A tyrosine, with its flat ring and hydroxyl tip, stands out among the strands and loops of this site. It belongs to the target, a thioesterase superfamily protein from Desulfovibrionaceae.

Target: MDSNGVKELLGRRNNFANHAGVEMISVSPGAAVCRLAVGDEHLNPFGTVNAGAIYTLAETAFGAAANGHGNVTLAVNLSIAYLKPATGKLLTAKALELSAGGHMATYSVRVTDETGALVADVQAMGYRTKIPLEEV

Starting minibinder, 66 residues: SSLAEAVAEAVRFLKELGFDDEQIAEILEQAQEEAENNEDGEDPEDAFERAVDRLVIAYRFGKRVR

Every structure and binding effect here comes from computer prediction, not measurement. Replacements are always in the binder.

## Variant 1

Q: The starting design has no reliable placement on the target, so its contacts are unknown. What does L17Q/K63R, in helix 1 and a loop, do?

A: Predicted binding is weaker, and the start remains the working design. No dependable contacts explain why.

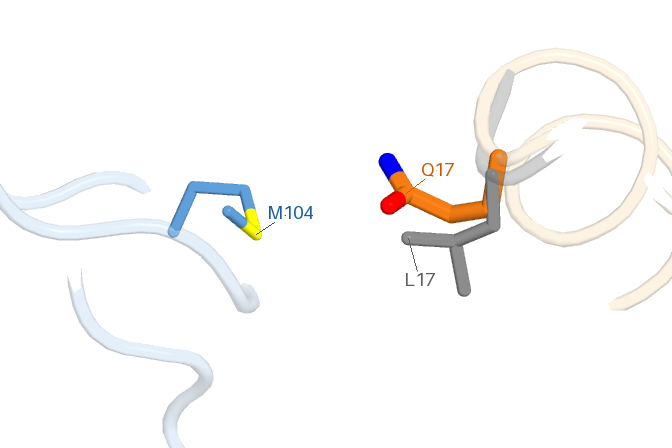
L17Q near target M104, with the old binder overlaid on the new pose (old side chain gray, new orange, target residues blue). Only one of the repeated predictions is pictured each time, with dashes for its possible hydrogen bonds; the text counts only contacts that most of the models share.

## Variant 2

Q: What if E16Y/L17F puts two aromatic rings on helix 1?

A: The modelled interaction is about the same and the placement stays uncertain. Neither replacement is kept.

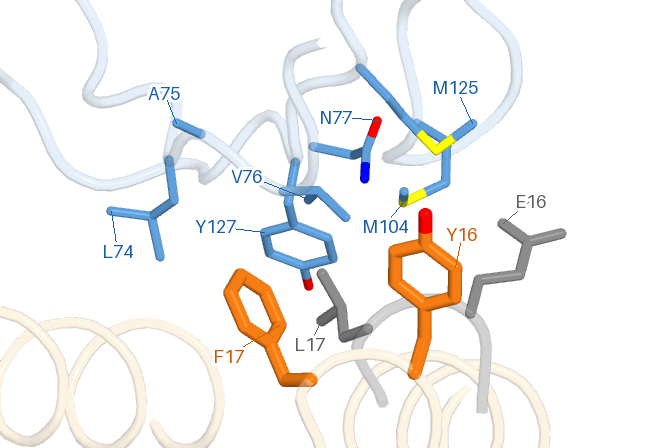
E16Y/L17F with target V76, M104, M125 and Y127.

## Variant 3

Q: How does L17M, trading a branched side chain for a flexible one, fare?

A: It is predicted to be harmless, but leaves the pose unsettled and is set aside.

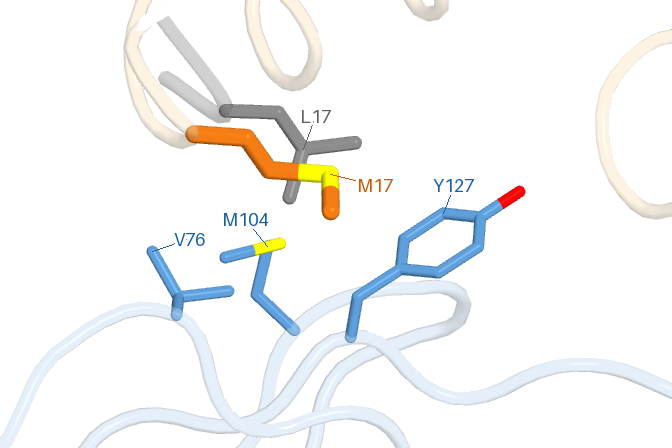
L17M beside target V76, M104 and Y127.

## Variant 4

Q: What follows when I57N makes a helix 3 position polar?

A: It is predicted to diminish binding and is dropped. Lost hydrophobic surface may be responsible, though the contacts are uncertain.

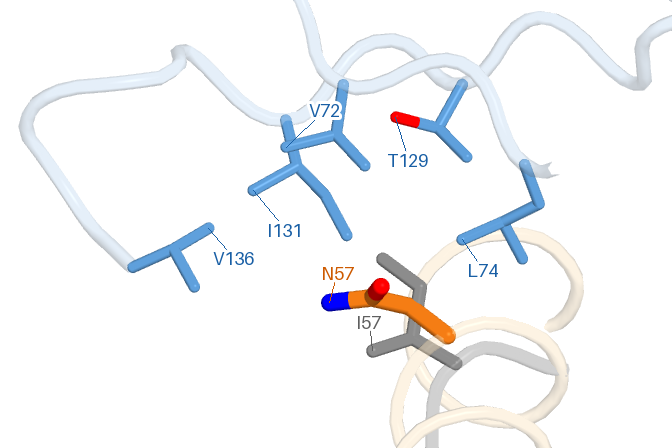
I57N among target V72, L74, T129, I131 and V136.

## Variant 5

Q: F13Y/D53H adds a hydroxyl to helix 1 and removes an acid from helix 3. What happens?

A: The modelled interaction gets weaker, so the pair is discarded. Without a trustworthy pose, the cause is unclear.

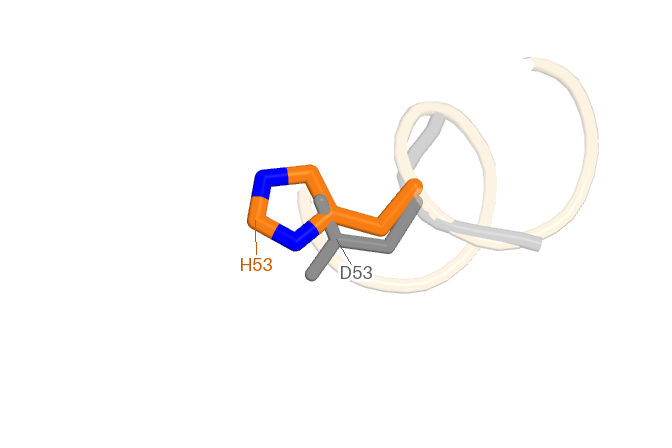
D53H, with the old binder overlaid on the new pose and no target residue close enough to draw.

## Variant 6

Q: What does L17W, a much larger side chain on helix 1, do?

A: It is predicted to be harmful and is rejected. No reliable contacts account for this.

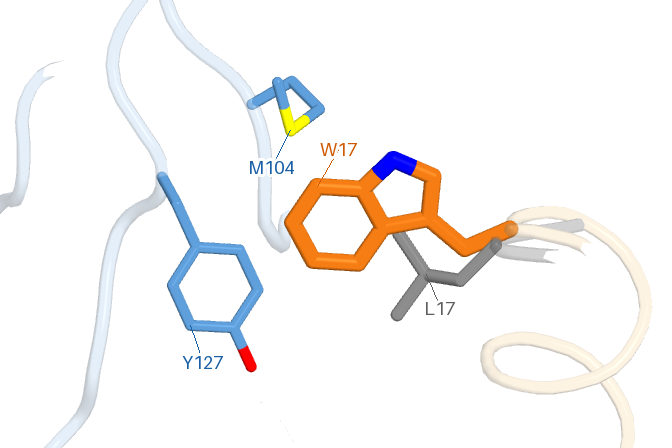
L17W near target M104 and Y127, with the old binder overlaid on the new pose.

## Variant 7

Q: And F13I/L17W, giving that tryptophan a smaller neighbour?

A: Predicted binding roughly matches the working design, which stays. Isoleucine may make room for tryptophan, but the placement remains doubtful.

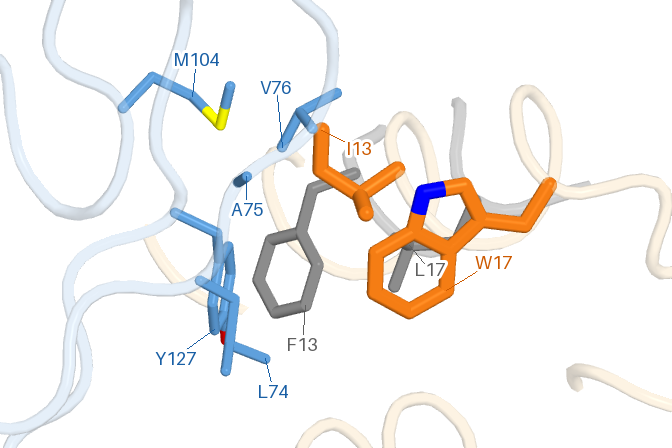
F13I/L17W near target V76, M104 and Y127, with the old binder overlaid on the new pose.

## Variant 8

Q: V56I/F61L reshapes two hydrophobic helix 3 residues with no established partners. What results?

A: The modelled interface improves, making this the working design. The binder now has a defined pose, with I56 against target Y127 and L61 against target L74. The pair probably fits these strand residues better, though neither replacement can be credited alone.

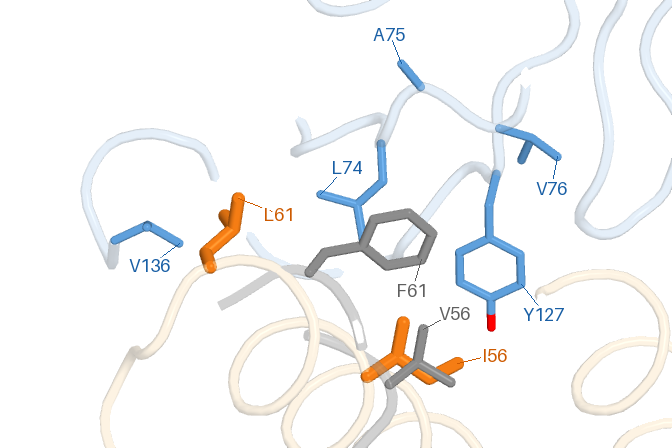
V56I/F61L with target L74, V76, Y127 and V136.

## Variant 9

Q: Binder L17 now touches target Y127, while E26 on helix 2 has no lasting target contact. What does L17M/E26D do?

A: Predicted binding is stronger, and both are carried forward. M17 reaches target V76 as well as Y127, D26 stays unengaged, and binder E49 gains contact with target H103. Methionine made no difference in variant 3, so its reach may matter only once the binder is seated, although E26D could also contribute.

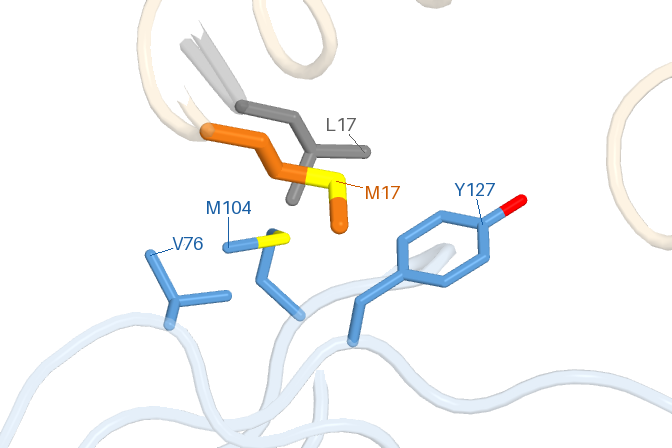
L17M with target V76, M104 and Y127.

## Variant 10

Q: M17 lies against target V76 and Y127, and binder loop residue D43 has no steady partner. How does M17L/D43E fare?

A: The modelled interface deteriorates, and the pair is dropped. L17 touches target M104 and Y127 but misses V76, E43 finds no partner, and binder E49 leaves target H103. This again suggests that methionine fits better, without isolating it.

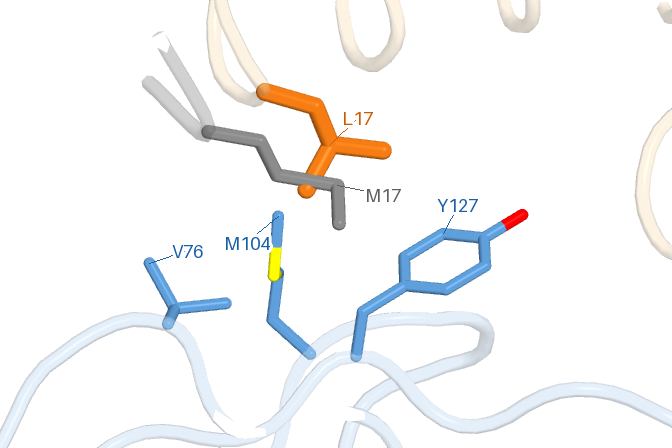
M17L beside target V76, M104 and Y127.

## Variant 11

Q: E49 on helix 3 rests against target H103. What if E49D shortens it?

A: Predicted binding hardly changes, so E49 stays. D49 only grazes H103, suggesting that this contact contributes little here.

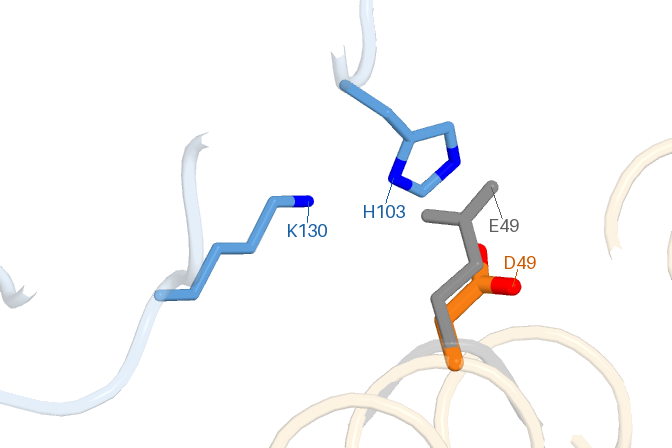
E49D with target H103 and K130.

## Variant 12

Q: F13 touches target H103, M104 and Y127, and M17 touches target V76 and Y127. What does F13L/M17D do?

A: Predicted binding is far weaker, and the variant is rejected. The binder loses its defined pose. Burying a charge against valine and an aromatic ring is a plausible cause, but F13L may share the blame.

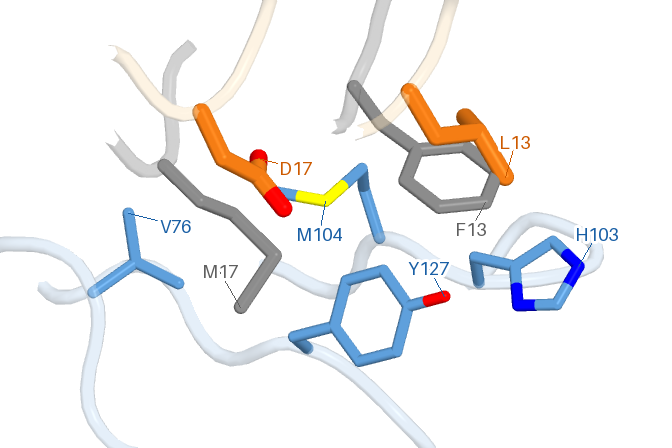
F13L/M17D among target V76, H103, M104 and Y127.

## Variant 13

Q: What if F13N swaps the ring lying against target H103, M104 and Y127 for a small amide?

A: It is predicted to boost binding and joins the working design. N13 keeps M104 and Y127, while both it and binder E49 stop resting on H103. A smaller side chain may relieve crowding beside that target loop.

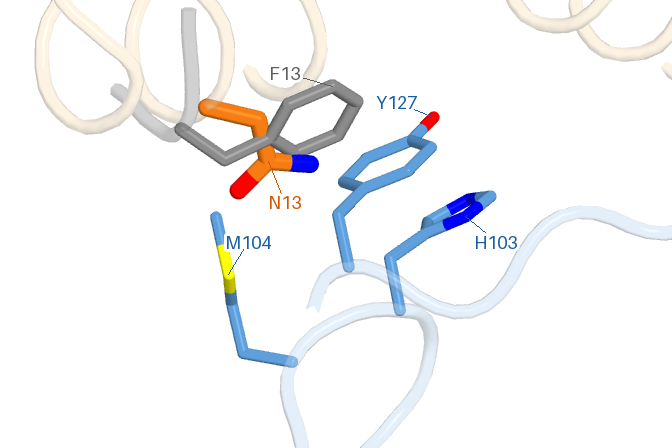
F13N beside target H103, M104 and Y127.

## Variant 14

Q: E49 now forms a salt bridge with target K130. What does E49D do in this setting?

A: The modelled interaction gets stronger, and D49 is kept. It retains the salt bridge and adds a hydrogen bond to target H103. The same replacement was neutral alongside F13, so N13 probably lets the shorter acid reach both partners.

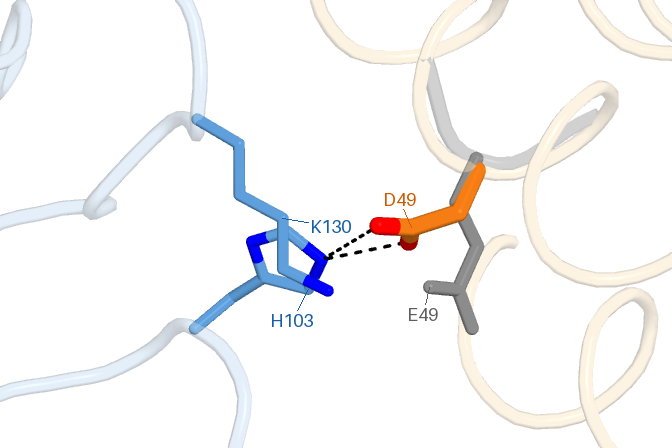
E49D near target H103 and K130.

## Variant 15

Q: On helix 1, V11 has no steady target contact, while E16 leans on target M104 and M125. What about V11I/E16A?

A: The pair is predicted to be harmless, but is not adopted. I11 remains unengaged, and A16 just brushes target V76 and M104. The glutamate's contacts appear dispensable.

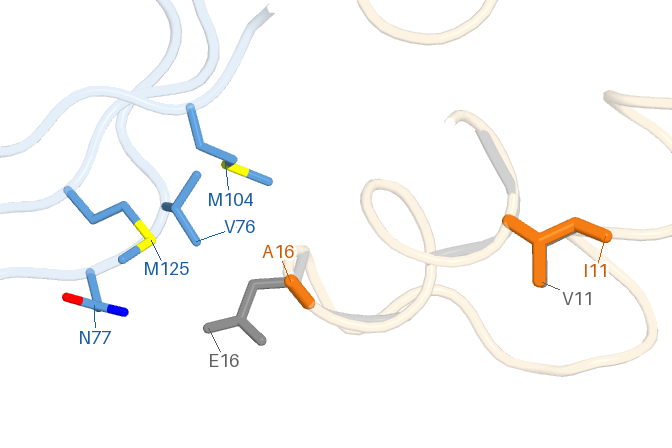
V11I/E16A with target V76, N77, M104 and M125.

## Variant 16

Q: N13 contacts target M104 and Y127, and binder loop residue K63 contacts target V136. How does N13H/K63L fare?

A: The modelled interface deteriorates sharply, and neither is kept. H13 adds target H103 to its contacts, L63 scarcely reaches V136, and binder E16 loses target M125. A ring at 13 may restore the crowding, or leucine may lack lysine's reach; the effects cannot be separated.

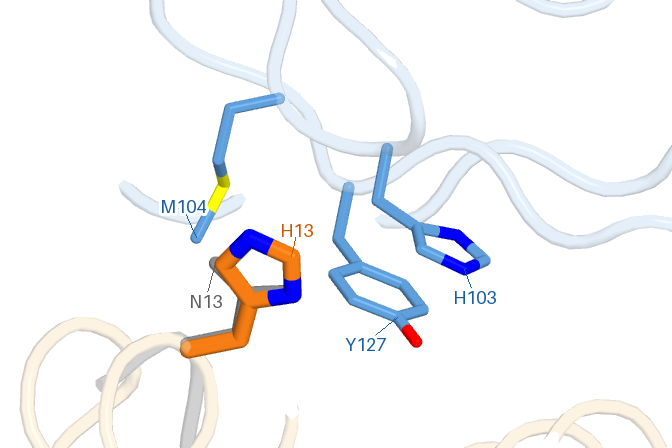
N13H beside target H103, M104 and Y127.

## Variant 17

Q: On helix 3, D53 hydrogen-bonds to target Y127 and the K130 backbone, and touches T129 and I131. Binder R60 lies on target L74 and hydrogen-bonds to the A75 backbone. What does D53L/R60M do?

A: It is predicted to diminish binding greatly and is discarded. No reliable pose remains. Neither new side chain can replace those hydrogen bonds, which probably hold the helix in register, though their separate importance is unknown.

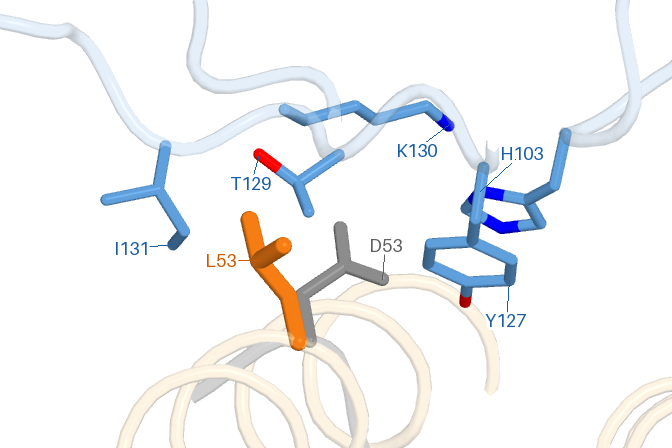
D53L near target Y127, T129, K130 and I131, with the variant overlaid on the earlier design's pose.

## What the target wants

The best design is variant 14, carrying F13N/L17M/E26D/E49D/V56I/F61L. Its predicted binding is far stronger than the start's, and its interface is confidently modelled.

Final design: SSLAEAVAEAVRNLKEMGFDDEQIADILEQAQEEAENNEDGEDPEDAFDRAVDRLIIAYRLGKRVR

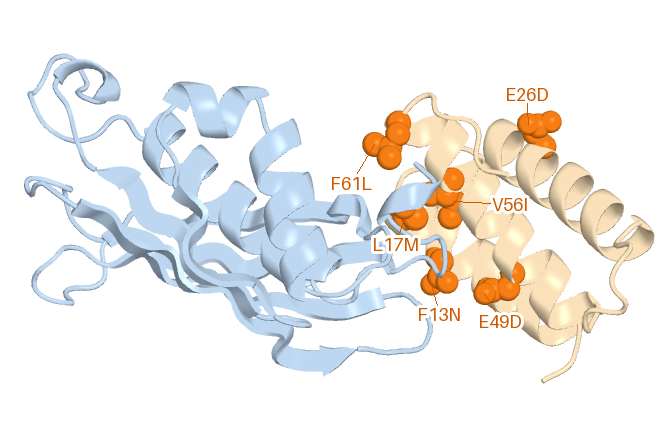
The final complex, target pale blue and binder pale orange, with side chains that differ from the start as orange spheres.

The predictions favor surrounding target Y127 with a small amide at binder position 13, a flexible hydrophobic side chain at 17, a hydrogen-bonding acid at 53 and a branched hydrophobic one at 56. Nonpolar contact continues with binder L61 on target L74, I57 on target V72, T129, I131 and V136, K63 on target V136, and V65 on target I131.

They also favor polar anchors: a short acid at 49 for target H103 and K130, provided N13 is present, and arginine at 60 for the target's A75 backbone. Binder positions 11 and 16 appear tolerant.

They disfavor asparagine at 57 and, judging from paired replacements, polar or charged side chains at 17, histidine at 13 with leucine at 63, and making both 53 and 60 hydrophobic.